# A nanobody against a hydrophobic helical face with an acidic edge

A surface that sets oily side chains beside carboxylates poses a double problem. Nonpolar groups gain from being shielded from water, whereas charged groups pay for it unless they find a partner. Such a site was the subject here, on a DUF3077 domain-containing protein from Pseudomonadaceae.

Target sequence: MPTSSLHAPSDLRHLTLYEAAYVRQRALLGMLGFLSNIPDHGTPSPELLGGAFACLEYLAEDAARLYEAAQDEAKSHPTG

Starting nanobody (VHH): EVQLVESGGGLVQAGGSLRLSCVASGISIDYKALAWYRQPPGNERDWVATIFLSSTFYADSVKGRFTVSRDNAKNTLYLQMNSLEPEDTATYYCWDFANNIWGQGTLVTVSS

Co-folded model of the target and the binder:
């Protein structure tokens, strides 16, 4: 059972988690935009792109986990 | 282990359409960057299309004619190929960027 003795930061943790997820989402969208503008000057090798997409996959998974954690935290500490 | 299995290739007349499928196993495709590549006879593999989340990317040579999509419930990647030209003749492969895994390929032959 949550106690009212905890400082306001625990009640705001879901907002911090949403912000962390949002920053990652913005970075992800920026990188996808960058990749969309790579000139089609010959087909890039799959190996060249593999590392880039692996990083984007990690970023997407991390953003998803942070969003889920923010939702879970909001449910555990409702303010309304 | 991760495996990708392509199907749907065949012989089609110029101007025709085909839909290729790539069924993934050993991974969920939900957060995967997946691509279609093709290898024309006697040539190197060329990038065709990529899908990641809601973003799609296409080589200029197929833009407007090909559509990449996926069905997460079936763990399957698709390539809808319309207005096929003889230059589209190739073995088509699906590709998992992060795991560096190719499927076995499916042959598409477009006759004039």
């Amino acid at each position: 059972m949550p106690t009212s003795s905890l400082h306001a930061p625990s009640d705001l943790r879901h907002l911090t988690l949403y912000e962390a997820a949002y920053v990652r989402q913005r970075a992800l969208l920026g990188m996808l935009g960058f990749l969309s503008n790579i000139p089609d000057h010959g087909t890039p090798s799959p190996e060249l792109l593999g590392g880039a997409f692996a990083c984007l996959e990690y970023l997407a998974e991390d953003a998803a986990r942070l969003y889920e954690a923010a939702q879970d935290e909001a449910k555990s500490h409702p303010t309304g | 282990e991760v495996q990708l299995v392509e199907s749907g290739g065949g012989l089609v007349q110029a101007g025709g359409s085909l839909r290729l499928s790539c069924v993934a196993s050993g991974i969920s495709i939900d957060y995967k960057a997946l691509a279609w590549y093709r290898q024309p006879p006697g040539n190197e593999r060329d990038w065709v299309a990529t899908i990641f989340l809601s973003s799609t990317f296409y080589a200029d040579s197929v833009k407007g004619r090909f559509t990449v999509s996926r069905d997460n419930a079936k763990n399957t990647l698709y390539l809808q190929m319309n207005s096929l030209e003889p230059e589209d003749t190739a073995t088509y492969y699906c590709w998992d960027f992060a795991n560096n895994i190719w499927g076995q390929g499916t042959l598409v032959t477009v006759s004039s």

Every structure and every effect on binding came from computation, and none was measured. Residues are numbered sequentially along each chain, without an antibody numbering scheme.

The target's helices presented L28, L32, L35, L49, F53 and L56 as nonpolar surface, with E57 and E61 alongside. The nanobody's CDR2 covered much of the nonpolar part, CDR1 lay by the acids, and CDR3 ran from target P46 to A54. Each variant carried swaps in the nanobody and was compared with the parent, the best design up to that point.

## The acidic edge and its neighbours

In the K32->Y + F97->Y variant, predicted recognition of the target was far poorer than in the parent. No reliable pose emerged. Binder K32 had formed a salt bridge with target E57, while binder F97 had rested on target L49, G50 and F53. Losing the charge or adding a hydroxyl to a nonpolar contact could each have been costly.

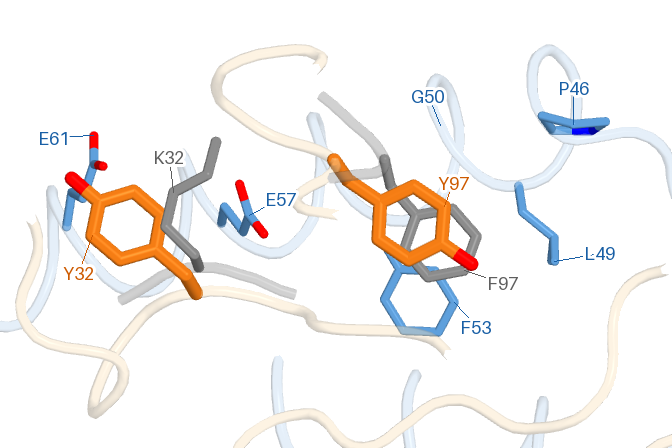
K32->Y and F97->Y near target L49, F53 and E57, with old side chains gray, new ones orange and target residues blue. Here and below, any dashes link polar atoms that lie close in one sampled model; a bond that most other predictions lack is treated as absent in the text.

When it came to Y31->Q + F52->K, predicted binding got much worse, again without a dependable pose. Binder Y31 had lain against target A60, E61 and A64, and binder F52 against target L28, L32, F53, L56 and E57. A lysine among so many nonpolar groups would plausibly be hard to bury, although the glutamine may have contributed.

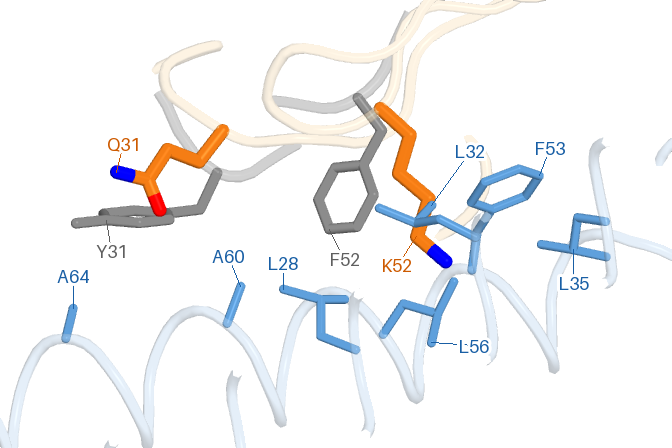
Y31->Q and F52->K laid onto the parent's pose, beside target L32, F53, L56 and A60.

The pair Y31->L + K32->Q was a large predicted setback, and the model could not place the nanobody with confidence. The swaps removed the ring beside target A60 and the charge facing target E57. Glutamine can hydrogen-bond to a carboxylate but cannot balance its charge.

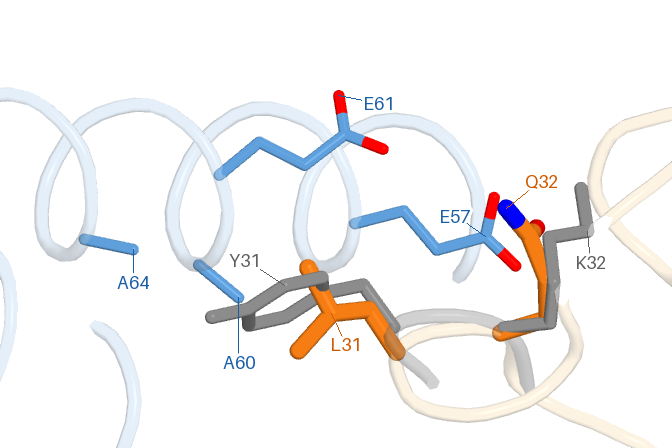
Y31->L and K32->Q laid onto the parent's pose, near target E57, A60, E61 and A64.

In the Y31->L + A98->R variant, predicted recognition improved, and this design became the parent. Binder A98 had touched only target A54. Arginine kept that contact, reached target Y58 and formed salt bridges with E57 and E61, while binder L31 merely grazed the helix. Elsewhere, binder A33, W47 and F57 gained contact with target E57, L49 and F53, respectively. The new charge pairing was the likeliest source of the gain, though it was not tested alone. The tolerance of L31 here also cast suspicion on K32->Q in the preceding variant.

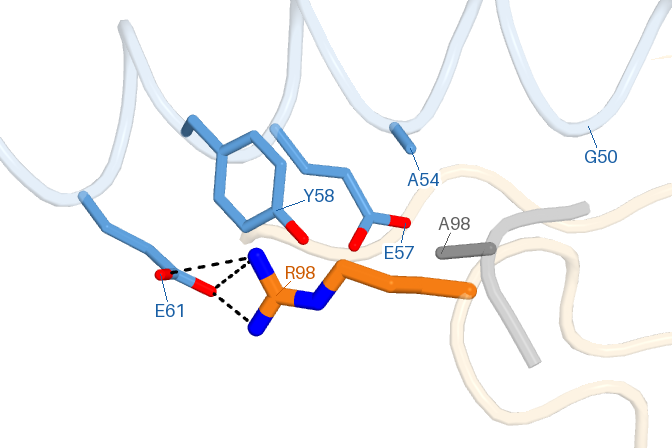
A98->R beside target A54, E57, Y58 and E61.

With F97->Y + N100->K, predicted binding stayed about where it was, and the parent was kept. Tyrosine covered target L49, G50 and F53 as phenylalanine had, though binder W95 lost its contact with G50. Binder position 100 had no persistent partner before or after. Since Y97 was acceptable here, K32->Y looked the more probable culprit in the first variant.

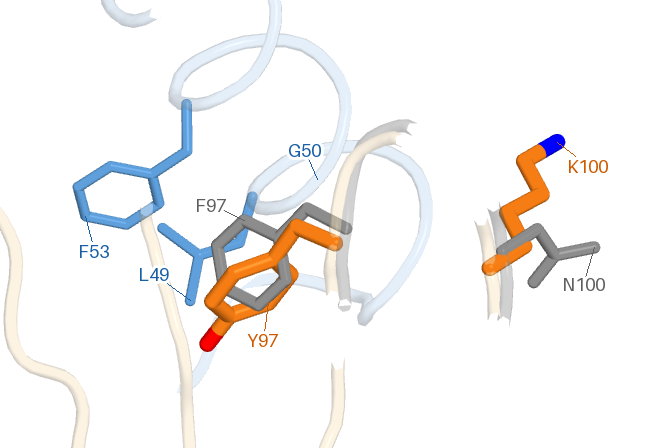
F97->Y and N100->K, shown with target L49, G50 and F53.

## Where the nonpolar face meets the acids

For K32->Y + F57->T, the prediction was a severe setback, with no trustworthy pose. The lysine's bridge to target E57 was removed again, this time with the ring that had covered target L32, L35, S36 and F53. Small, polar threonine would be expected to shield that patch poorly, so either swap could have done harm.

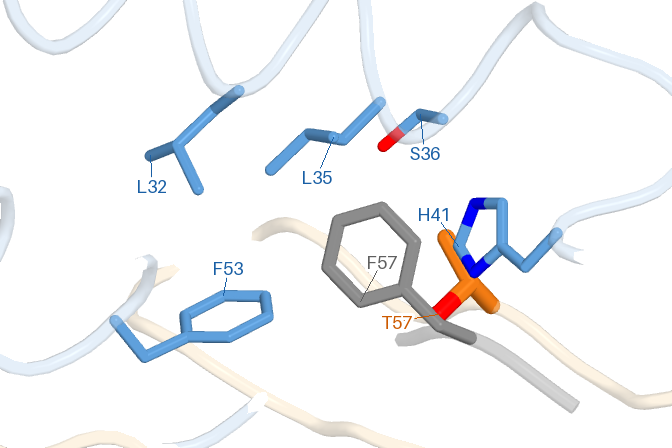
F57->T beside target L32, L35, S36 and F53.

In the L53->I + R98->M variant, modelled recognition was poorer than in the parent. Binder residue 53 only brushed the target in either form. Methionine lay along target A54, E57 and Y58, but the salt bridges to E57 and E61 were gone. This suggested that a long side chain at binder position 98 was not enough without the charge.

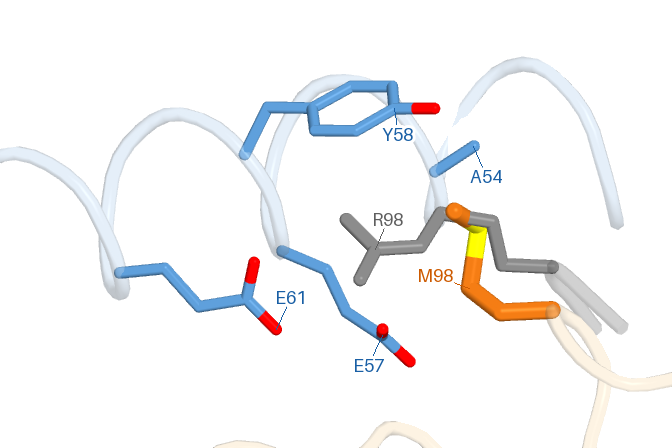
R98->M beside target A54, E57, Y58 and E61.

As for A33->D + F97->I, predicted binding got far worse, and no convincing pose was found. Binder A33 had sat against target F53 and E57, hydrogen-bonding to the latter through its backbone. Aspartate would bring a negative charge close to that glutamate, a plausible source of repulsion. Branched isoleucine may also have fitted poorly over target G50.

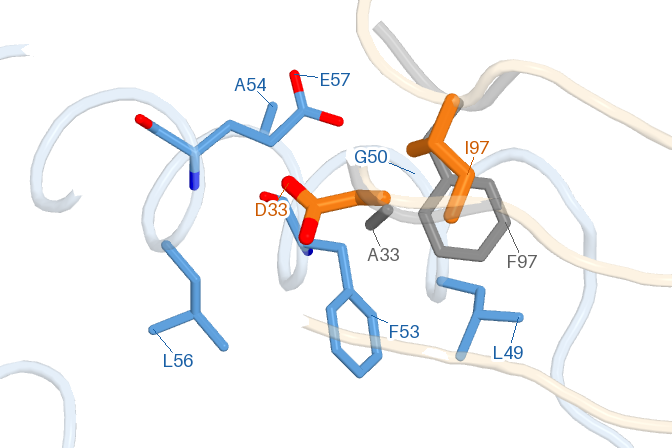
A33->D and F97->I laid onto the parent's pose, near target L49, G50, F53 and E57.

The verdict on F52->L + R98->Y was a large predicted loss, without a settled pose. The variant gave up both the ring seated among target L32, F53 and L56 and the arginine paired with the acids. Their separate costs could not be read.

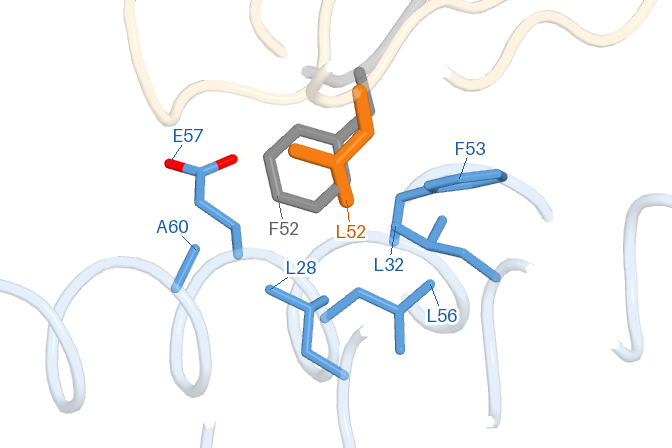
F52->L among target L28, L32, F53 and L56.

In the K32->Y + F97->E variant, predicted recognition was much poorer, and the pose was again uncertain. Besides removing the lysine from target E57, it put a carboxylate where a ring had met target L49, G50 and F53, which offered no compensating charge.

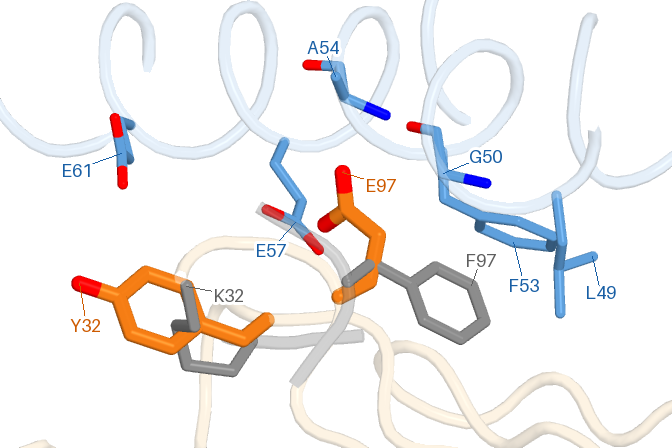
K32->Y and F97->E near target L49, G50, F53 and E57.

When it came to F52->I + R98->K, predicted binding got worse. Lysine preserved the salt bridges to target E57 and E61 but missed A54, and binder A33 lost its packing against E57. Isoleucine reached only target L56, abandoning L28, L32, F53 and E57. The shrunken nonpolar contact was the more evident defect, although lysine was not shown to equal arginine.

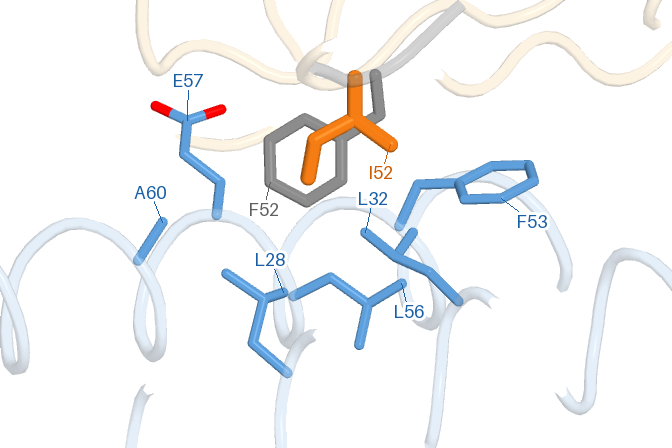
F52->I among target L28, L32, F53 and L56.

## The loops around target F53

The pair F57->L + F97->M brought a predicted improvement and became the new parent. Binder L57 kept target L35, S36 and F53, trading L32 for H41, while binder S55 now touched L32. Methionine retained the old ring's contacts with target L49, G50 and F53. Neither position seemed to require an aromatic group, and flexible nonpolar chains may have fitted more comfortably.

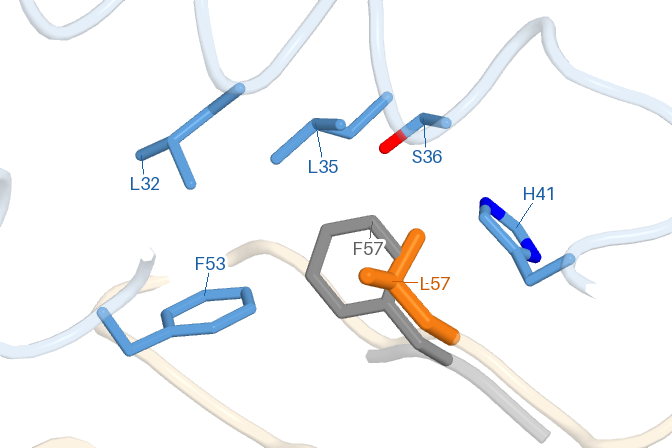
F57->L beside target L32, L35, S36, H41 and F53.

In the W95->V + R98->Y variant, predicted recognition fell below that of the parent. Valine no longer reached target P46 and G50, which the tryptophan had covered. Tyrosine packed against target A54 and Y58 and hydrogen-bonded to Y58, but left the glutamates without their arginine. Binder Y37 also lost target L49, and binder L57 lost target S36. The new hydrogen bond apparently could not offset these losses.

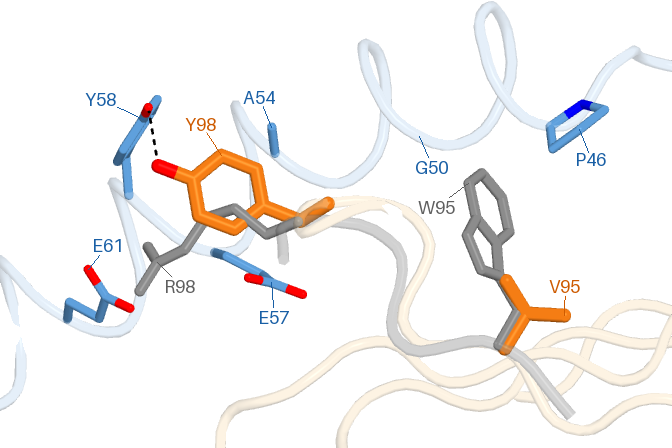
W95->V and R98->Y near target P46, G50, E57, Y58 and E61.

With S28->A + S55->T, predicted binding got better, and both swaps were carried forward. Binder residue 28 had no lasting target contact in either form, and threonine met target L32 just as serine had. Its extra methyl group might have suited the leucine, but the contacts did not explain the gain.

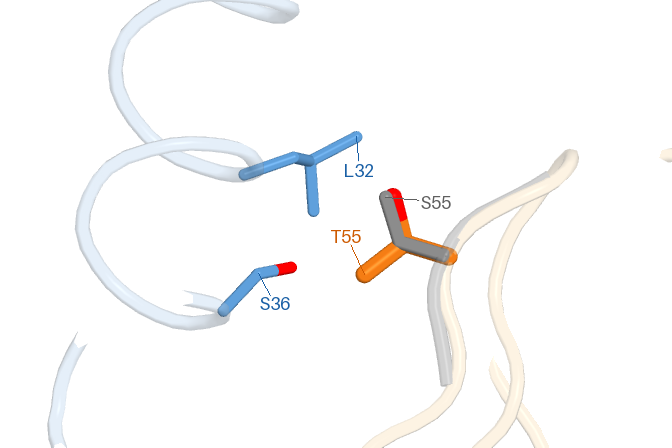
S55->T beside target L32 and S36.

For T50->V + L53->I, the predicted change was roughly neutral, so the parent stood. Valine added target L49 to the existing contact with F53, and binder W47 gained a hydrogen bond to the target's G42 backbone and contact with T43. Binder I53, however, held target L28 more loosely than leucine had. The gains and the loss may have cancelled.

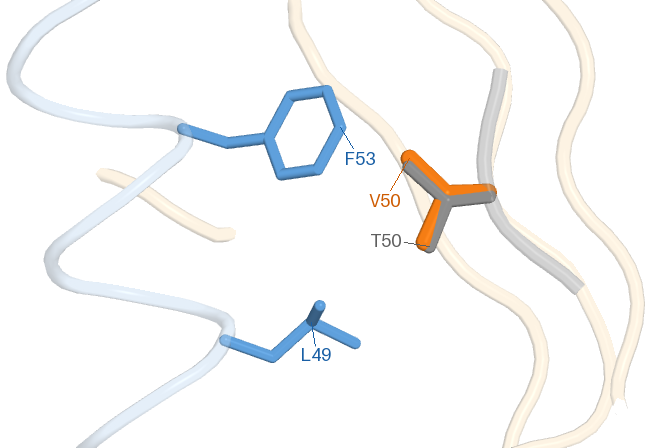
T50->V beside target L49 and F53.

In the T55->E + L57->K variant, predicted recognition was far poorer than in the parent. Glutamate lay against target L32 and F53 and hydrogen-bonded to S36. Lysine touched target L35 and bonded to its backbone, but gave up S36, H41 and F53. Binder L31 and F52 gained some packing, while framework residues Y37 and W47 lost contacts. The new hydrogen bonds probably failed to repay the cost of placing charges on a nonpolar patch.

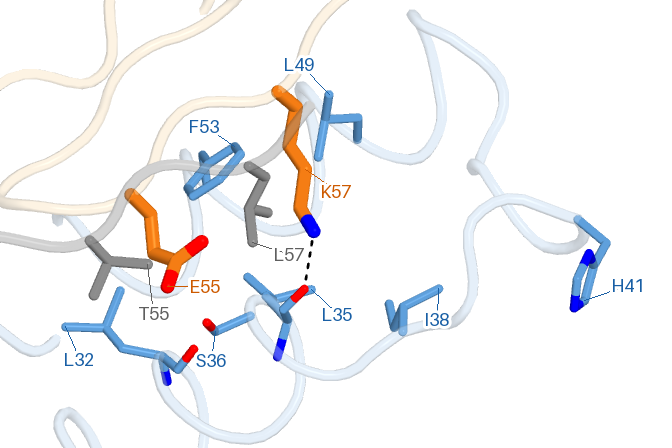
T55->E and L57->K near target L32, L35, S36, H41 and F53.

Turning to T50->I + R98->H, predicted binding got much worse. Isoleucine touched target L49 and F53, as valine had. Histidine, usually uncharged at neutral pH, hydrogen-bonded to target E57 and Y58 but formed no salt bridge. Binder K32 stopped packing against E57, and the framework lost its hold on target P44 while gaining a bond to G42. The missing charge fitted earlier results, though it did not explain why this loss was so large.

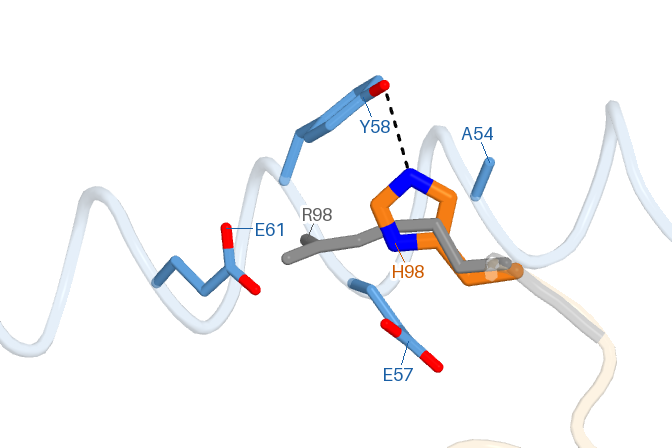
R98->H beside target A54, E57, Y58 and E61.

The outcome for F52->G + T55->L was a predicted setback. Glycine scarcely touched target F53, leaving the ring's other partners behind. Binder L55 spread over target L32, L35 and F53, and binder L53 reached target F53 and L56, perhaps partly filling the gap. However, binder K32 lost its salt bridge to target E57, and binder L57 lost target L35. The ring may therefore have helped to position its neighbours.

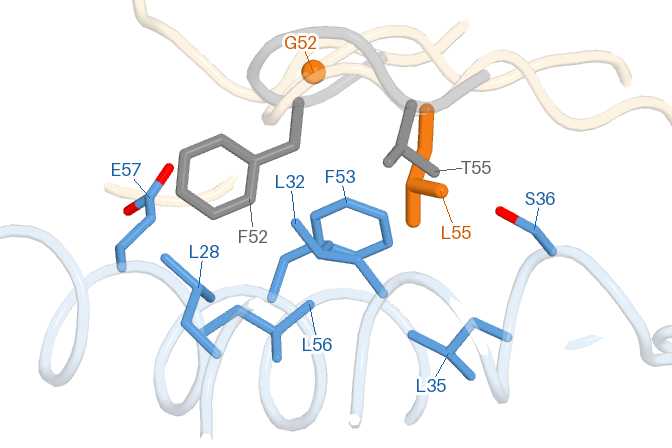
F52->G and T55->L among target L32, L35, F53, L56 and E57.

## The assembled interface

The best design combined S28->A + Y31->L + S55->T + F57->L + F97->M + A98->R. It was predicted to bind far better than the starting nanobody, with moderate confidence in the modelled interface.

Final sequence: EVQLVESGGGLVQAGGSLRLSCVASGIAIDLKALAWYRQPPGNERDWVATIFLSTTLYADSVKGRFTVSRDNAKNTLYLQMNSLEPEDTATYYCWDMRNNIWGQGTLVTVSS

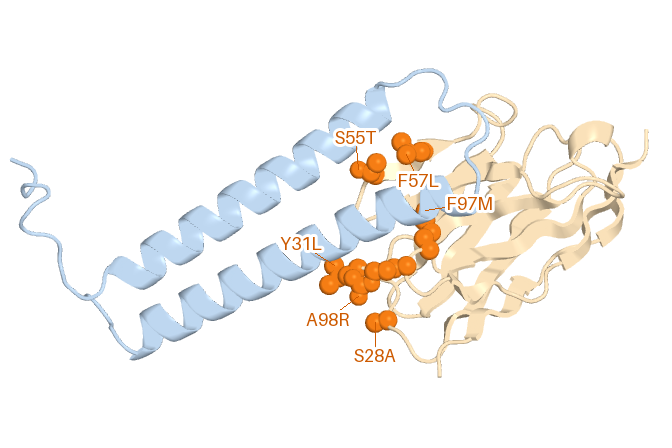
The final complex, with the target pale blue, the binder pale orange and side chains that differ from the start as orange spheres.

## What the target asked of a binder

At the acidic edge, the predictions favored positive charge: binder K32 facing target E57, and binder R98 spanning E57 and E61. Every variant that replaced either fared worse, though always with a second swap present. Binder A33 supplied a small side chain and a backbone hydrogen bond beside them.

Around target F53, the predictions favored a nonpolar cover, with phenylalanine at binder position 52, leucine at 57 and methionine at 97, where aromatic rings also served. Threonine suited position 55, and threonine or valine position 50. Binder W95, with framework residues Y37, W47 and W102, covered the target's stretch from H41 to G50.

The changes to avoid, on the same computed evidence, were charges on the nonpolar face, an acid next to target E57, smaller replacements for binder F52 or W95, and neutral hydrogen bonds in place of salt bridges.